A protein surface rich in arginine poses a mixed chemical problem: each side chain ends in a positive charge that must stay hydrated or find a partner, yet also offers a flat face and a hydrocarbon stem for packing. Our target, a bacterial OmpR/PhoB-type domain-containing protein, presents several arginines among aromatic and acidic residues. The binder is a nanobody, with three variable loops called CDR1, CDR2 and CDR3. All structures and binding outcomes here are computed predictions, not measurements.

Target sequence: MNGLVIDKGRHRVTLHGLELQLTMTEFGILTLLAEKQGWVFSRQQIIDAVRGYDFLVTPRAVDVQIFGLRKKLGDFGTMIETVRGMGYRFKSQEEGNDSL

Starting nanobody: QVQLVESGGGLVQAGGSLKVSCAASGRTIRYYAMAWFRQAPGKEREFVSGIDRDGRTDYADSVKGRFTISRDNTKNTVSLQMDSLKPEDTAVYYCAAAIAFLAETWSEEDIEYWGQGTQVTVSS

In silico complex, binder last:
């Protein structure tokens, strides 16, 4: 683990031993991206995965959530990458979970 | 909210250089894509240069090779070094911030926050 621990059962995330206060949506996005490192998820795929009431949630709302999530992750937020024209991914480091 | 304040504008002779800066307050710019737009009298505001959160830069064709954008997240600033200035560069220069930049080209529609602008005048 590179200091990020995701406890799905308790809906809890710690970074370097300190608990992060994530919203349900932020937690869902982080979990989705981290489970398939290196995989690019479109904004619509993220909406669908984290509870897409699609007529009330826009691609822009995903951008706002990613922005907030990156802020809460501090320096670790660089692991969430923007792929221009496509969407977002959790950075894959040499096929590795070394950064996790 | 983010407040963006430009500085460094002024009068300069053609062929000269000028550096405009944008200081952000309220929030760190670390997570924003940042850009410069400009508006000449009687014209629409146009993209000049951008720099995303990862440091990748873009330039309008009219300024490539003459202008350099940079960001300093520690000082919470973005700067535009303008060399080899021409009279057609005369405009109000606006600092801009976007919370996301997924498009392949820069557009005013992607901008969340605008500065008030700083005047750059290039005399012939």
């Amino acid at each position: 683990m590179n200091g990020l621990v995701i406890d799905k059962g308790r809906h809890r995330v710690t970074l370097h031993g300190l608990e992060l206060q994530l919203t349900m949506t932020e937690f869902g996005i982080l979990t989705l991206l981290a489970e398939k490192q290196g995989w690019v998820f479109s904004r619509q795929q993220i909406i669908d995965a984290v509870r897409g009431y699609d007529f009330l949630v826009t691609p822009r709302a995903v951008d706002v959530q990613i922005f907030g999530l990156r802020k809460k992750l501090g320096d670790f937020g660089t692991m969430i990458e923007t792929v221009r024209g496509m969407g977002y991914r959790f950075k894959s480091q040499e096929e590795g979970n070394d950064s996790l | 909210q983010v407040q963006l304040v430009e500085s460094g504008g002024g009068l300069v002779q053609a062929g000269g250089s000028l550096k405009v800066s944008c200081a952000a307050s309220g929030r760190t710019i670390r997570y924003y894509a940042m850009a410069w737009f400009r508006q000449a009298p009687g014209k629409e505001r146009e993209f000049v240069s951008g720099i995303d959160r990862d440091g990748r830069t873009d330039y309008a064709d009219s300024v490539k090779g003459r202008f350099t954008i940079s960001r300093d997240n520690t000082k919470n600033t973005v700067s535009l070094q303008m060399d080899s200035l021409k009279p057609e560069d005369t405009a109000v220069y606006y600092c801009a911030a976007a919370i996301a930049f997924l498009a392949e080209t820069w557009s005013e529609e992607d901008i969340e926050y605008w500065g008030q602008g700083t005047q750059v005048t290039v005399s012939s």

Numbering runs sequentially along each chain, without an antibody scheme. Each mutant is made from, and compared with, the best nanobody so far, called the parent sequence.

## Mutant 1: position 32

Changing tyrosine 32 to alanine in CDR1 weakens the binder's predicted hold on the target. Neither this mutant nor the starting nanobody can be placed reliably, so contacts cannot explain the difference.

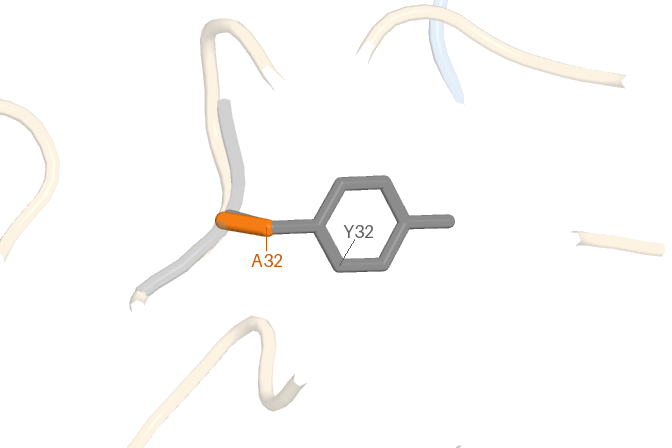
Tyrosine 32 to alanine, with no target residue near enough to draw; close-ups show old side chains in gray, new ones in orange and target residues in blue. Dashes in these pictures mark polar contacts in a single prediction; the discussion ignores those that don't recur across predictions.

## Mutant 2: positions 100 and 101

With alanine 100 to proline and phenylalanine 101 to asparagine, both in CDR3, predicted recognition is far better. A well-defined complex emerges: Pro100 packs against target Phe67 and hydrogen-bonds through its backbone to target Arg60, on which Asn101 also rests. Proline may stiffen the loop in a suitable shape, but this mutant cannot separate the two substitutions. Both enter the parent sequence.

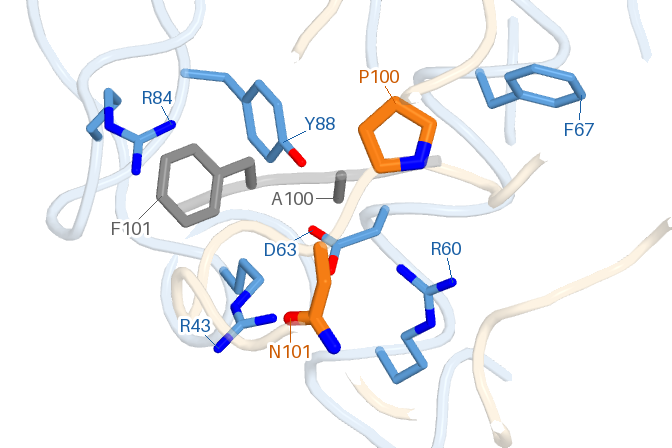
Alanine 100 to proline and phenylalanine 101 to asparagine, with target residues including Arg60, Asp63 and Phe67.

## Mutant 3: positions 31 and 104

By the model's reckoning, tyrosine 31 to phenylalanine with glutamate 104 to leucine gives a far weaker binder. In the parent, Tyr31 of CDR1 lies against target Phe67, Arg70 and Lys71, while Glu104 of CDR3 forms a salt bridge with target Arg84. The mutant has no reliable placement. Losing the hydroxyl, the negative charge or both could be responsible.

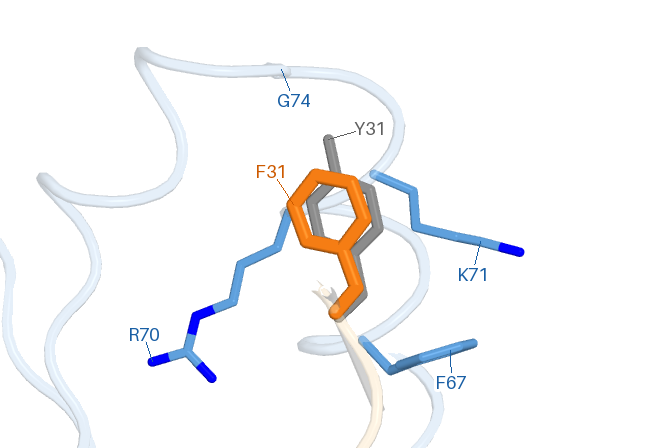
Tyrosine 31 to phenylalanine, overlaid on the parent complex, with target Phe67, Arg70, Lys71 and Gly74.

## Mutant 4: position 54

With aspartate 54 to glutamate in CDR2, the predicted hold is essentially unchanged. Asp54 has no consistent partner, and the longer glutamate only grazes target Thr82, suggesting a peripheral position. The parent keeps aspartate.

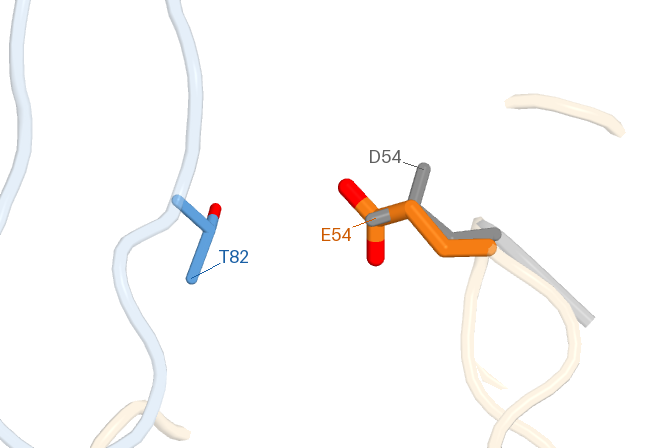
Aspartate 54 to glutamate, beside target Thr82.

## Mutant 5: position 100

In the proline 100 to glutamate mutant, modelled recognition is far poorer. Glu100 keeps the backbone bond to target Arg60 but leaves Phe67, instead contacting target Asp63, forming a salt bridge with Arg70 and hydrogen-bonding to Thr82 and Tyr88. Other contacts shift too, and binder Ile99 loses its backbone bond to target Arg60.

The new contacts look attractive and do not by themselves explain the result. They may fail to repay the loss of proline's rigidity and the cost of stripping water from a carboxylate.

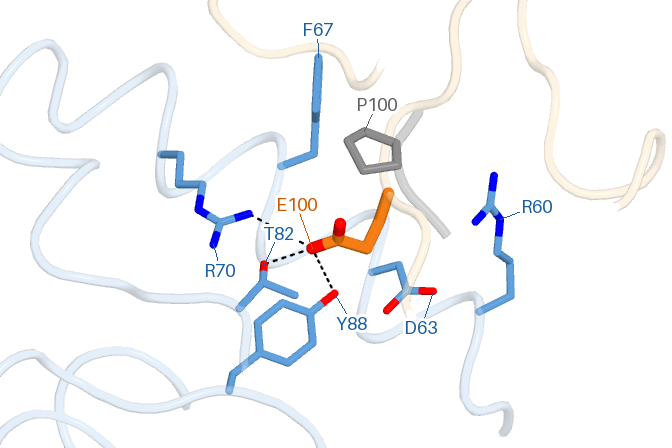
Proline 100 to glutamate, with target Arg60, Asp63, Phe67, Arg70, Thr82 and Tyr88.

## Mutant 6: position 100

Changing proline 100 to tryptophan makes, by the model's estimate, a far weaker binder than the parent sequence. Where proline met target Arg60 and Phe67, no dependable arrangement remains. A large aromatic side chain apparently cannot stand in for a compact ring that constrains the backbone.

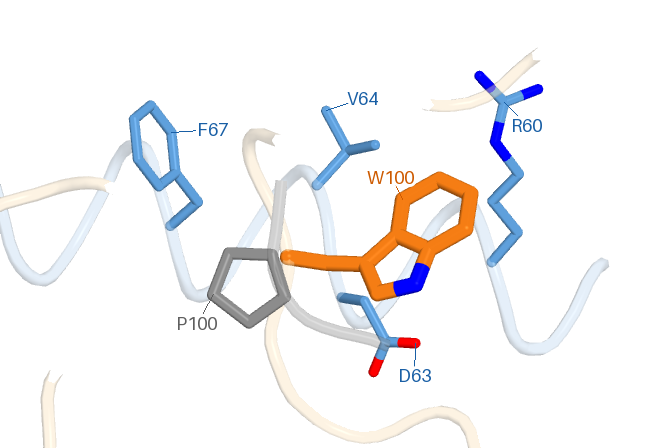
Proline 100 to tryptophan, with target Arg60, Asp63, Val64 and Phe67.

## Mutant 7: position 103

With alanine 103 to glycine in CDR3, the predicted hold is stronger. Alanine only brushes target Arg43, whereas glycine makes a backbone hydrogen bond to target Arg84. Binder Leu102 gains packing against target Gly85 and Met86, and binder Glu104 gains a salt bridge to target Arg43, although some contacts with target Arg60, Asp63 and Arg84 go. Glycine's small size and backbone freedom probably let the loop settle differently. It joins the parent sequence.

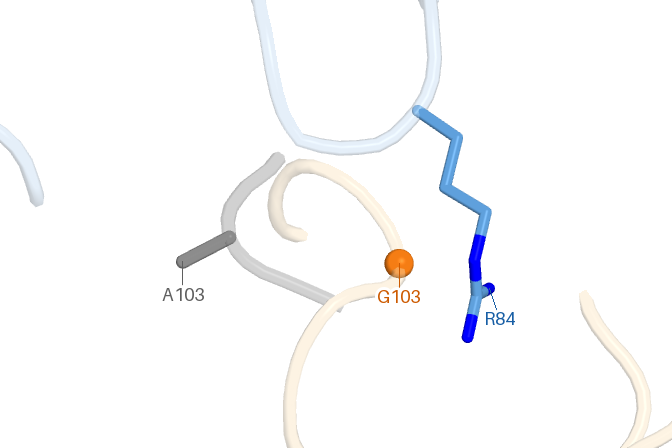
Alanine 103 to glycine, with the earlier binder overlaid on the new complex beside target Arg84.

## Mutant 8: position 99

In the isoleucine 99 to glycine mutant, computed recognition is far poorer. Ile99 of CDR3 covers the target's helical residues Arg60, Val64 and Phe67, and its backbone bonds to Arg60. With glycine, the binder's placement becomes uncertain, plausibly because a hydrophobic anchor is gone and the loop is looser.

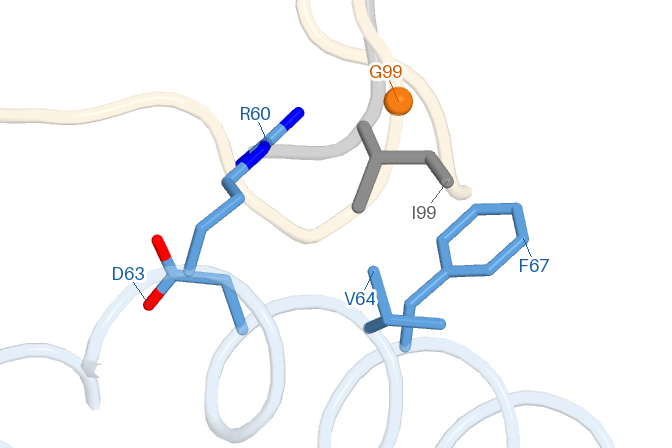
Isoleucine 99 to glycine, overlaid on the parent complex, with target Arg60, Asp63, Val64 and Phe67.

## Mutant 9: position 100

Returning proline 100 to alanine gives a far weaker binder in the model, and the defined complex is lost. Because binder Asn101 stays, this isolates the proline's contribution in the current parent. Alanine could offer target Arg60 the same backbone carbonyl, so the ring's shape and rigidity probably matter, consistent with the glutamate and tryptophan results.

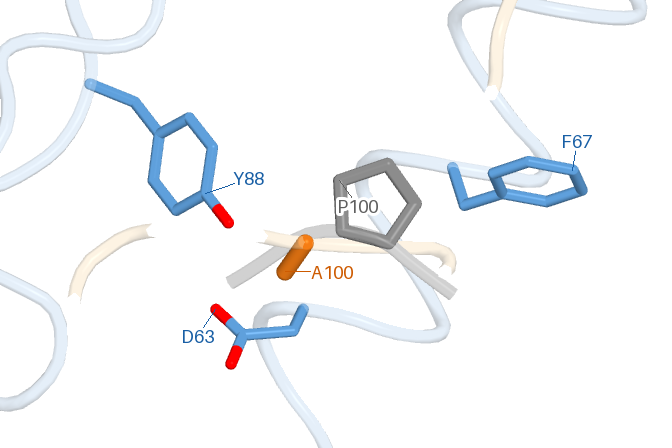
Proline 100 to alanine, with target Asp63, Phe67 and Tyr88.

## Mutant 10: position 32

With tyrosine 32 to leucine, the predicted hold is far weaker. Tyr32 sits against target Phe67 in the parent, while the mutant finds no convincing orientation. Since alanine also fared worse here, the aromatic ring's shape or reach may count for more than hydrophobicity alone.

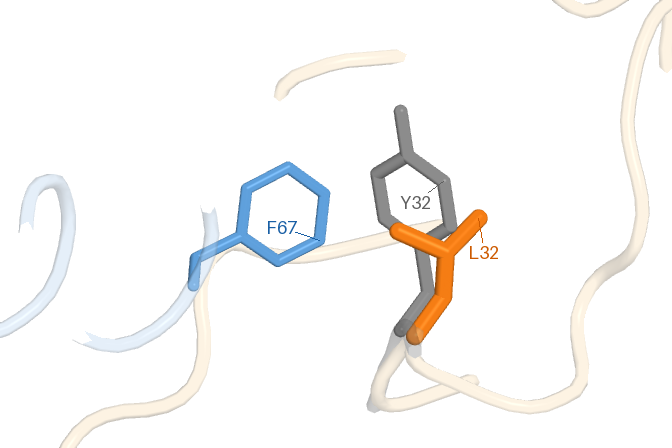
Tyrosine 32 to leucine, overlaid on the parent complex, with target Phe67.

## Mutant 11: position 58

In the aspartate 58 to proline mutant, predicted recognition is far poorer. Asp58 of CDR2 forms a salt bridge with target Arg84, and the mutant cannot be positioned with confidence. Proline removes the charge, but it also removes a backbone NH and restricts the chain, so distortion of the nanobody is a plausible cause.

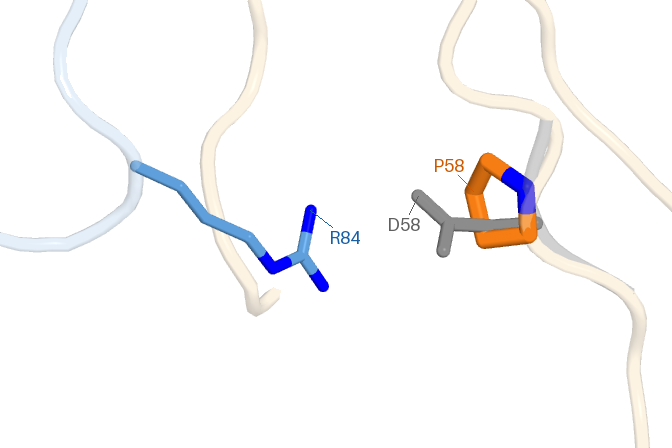
Aspartate 58 to proline, overlaid on the parent complex, with target Arg84.

## Mutant 12: position 102

By the model's reckoning, leucine 102 to tryptophan gives a far weaker binder. Leu102 nestles among target Arg43, Gly85, Met86, Gly87 and Tyr88, bonding backbone to backbone with Gly85. Tryptophan keeps most of this but loses Gly87, and binder Glu104 loses its salt bridge to target Arg43. These modest changes hardly explain so large a drop, though the bulky indole may fit poorly.

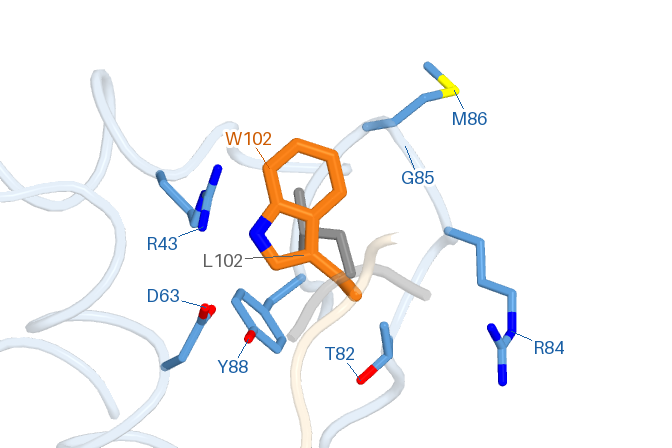
Leucine 102 to tryptophan, with target residues including Arg43, Gly85, Met86 and Tyr88.

## Mutant 13: positions 102 and 103

With leucine 102 to isoleucine and glycine 103 to tyrosine, the computed hold is weaker. Ile102 trades target Met86 for Thr82, and Tyr103 leans on target Gly85 but lacks the backbone bond to Arg84. Binder Glu104 loses its pairing with target Arg43, while binder Asp52 gains one with target Arg84. Either branching near the backbone or added bulk could unsettle the loop.

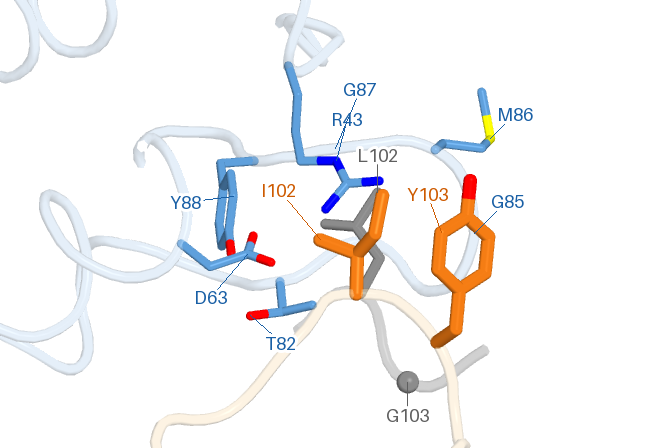
Leucine 102 to isoleucine and glycine 103 to tyrosine, with target residues including Arg43, Thr82, Gly85 and Met86.

## Mutant 14: position 53

In the arginine 53 to tyrosine mutant, predicted recognition is better. Arg53 of CDR2 presses a positive charge against target Arg70. Tyrosine keeps the packing, hydrogen-bonds to that arginine, and both touches target Thr82 and bonds to its backbone. Binder Tyr31 also gains hydrogen bonds to the backbones of target Gly74 and Gly77. Relief of repulsion and the new bonds probably both help. Tyr53 is carried forward.

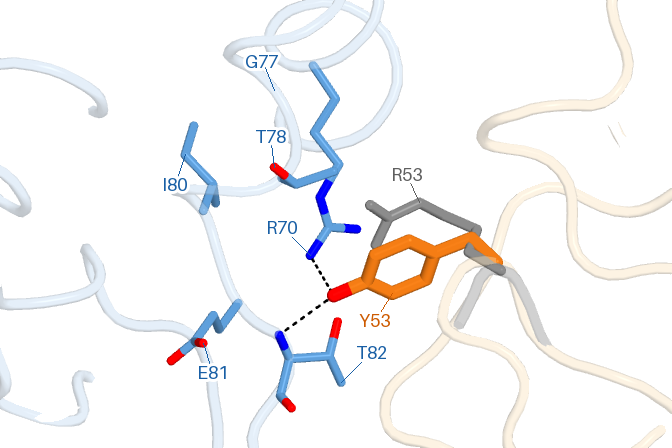
Arginine 53 to tyrosine, with target residues including Arg70, Gly77 and Thr82.

## Mutant 15: position 110

Changing aspartate 110 to glutamate in CDR3 gives a binder modelled as about equal to the parent sequence. Either acid packs against target Arg60 and forms a salt bridge, suggesting tolerance for length. Binder Tyr31 loses its contacts with target Gly74 and Gly77 at no evident cost. Aspartate stays.

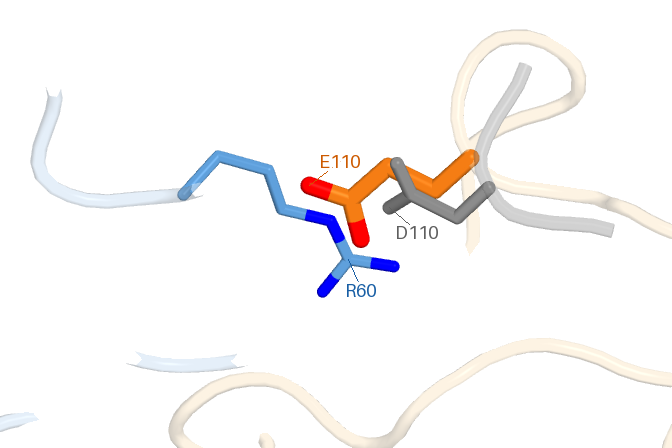
Aspartate 110 to glutamate, beside target Arg60.

## Mutant 16: positions 56 and 58

With arginine 56 to isoleucine and aspartate 58 to asparagine in CDR2, the predicted hold is about the same. Ile56 still lies against target Arg84, now without a like charge. Asn58 gives up the salt bridge to that arginine, but binder Asp52 supplies one. Gains and losses may cancel, and the result suggests that proline's penalty at 58 involves more than charge. Neither substitution is kept.

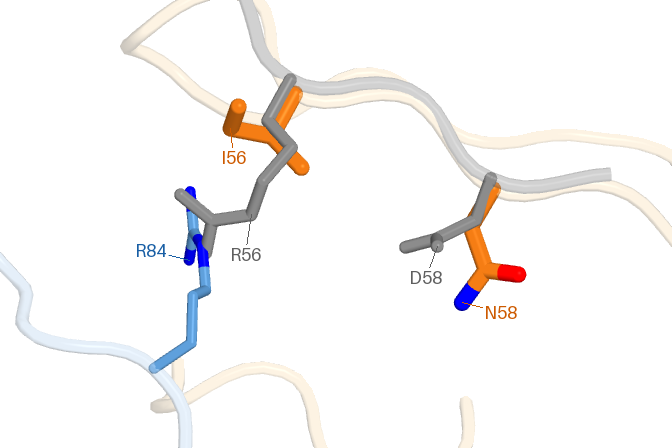
Arginine 56 to isoleucine and aspartate 58 to asparagine, beside target Arg84.

## What the target asks of a binder

The best design carries Tyr53, Pro100, Asn101 and Gly103. It is predicted to bind far better than the start, with a confidently modelled interface.

Final sequence: QVQLVESGGGLVQAGGSLKVSCAASGRTIRYYAMAWFRQAPGKEREFVSGIDYDGRTDYADSVKGRFTISRDNTKNTVSLQMDSLKPEDTAVYYCAAAIPNLGETWSEEDIEYWGQGTQVTVSS

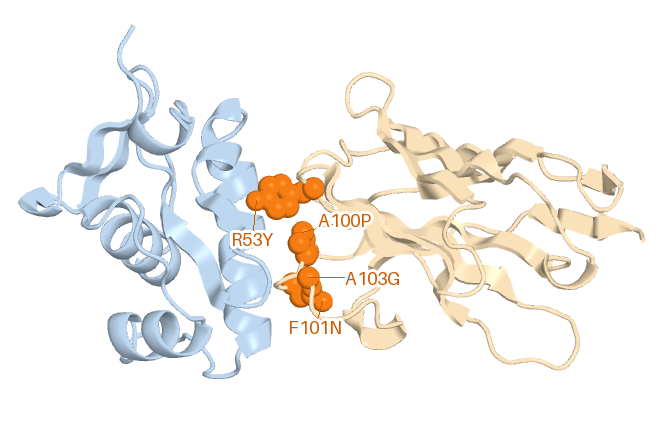
The final complex, with the target pale blue, the binder pale orange and side chains that differ from the start as orange spheres.

The predictions favor a closely fitted CDR3: hydrophobic Ile99 against the target's helical surface, rigid proline at 100, leucine at 102 beside target Gly85 to Tyr88, and glycine at 103. In CDR1 they favor tyrosine at 32 against target Phe67. Binder Tyr31 also makes broad contact, though it is never tested alone.

Around this core, binder Asp58, Glu104 and Asp110 pair with target Arg84, Arg43 and Arg60 respectively, and the untested binder Arg30 pairs with target Asp75. There is some latitude here: either acid serves at 110, and a neighboring acid may cover for 58. Opposite target Arg70, the predictions prefer a neutral, hydrogen-bonding tyrosine at 53 to another arginine. They disfavor stripping the side chain from 99, replacing Pro100, putting tryptophan at 102, removing the ring at 32 and introducing proline at 58.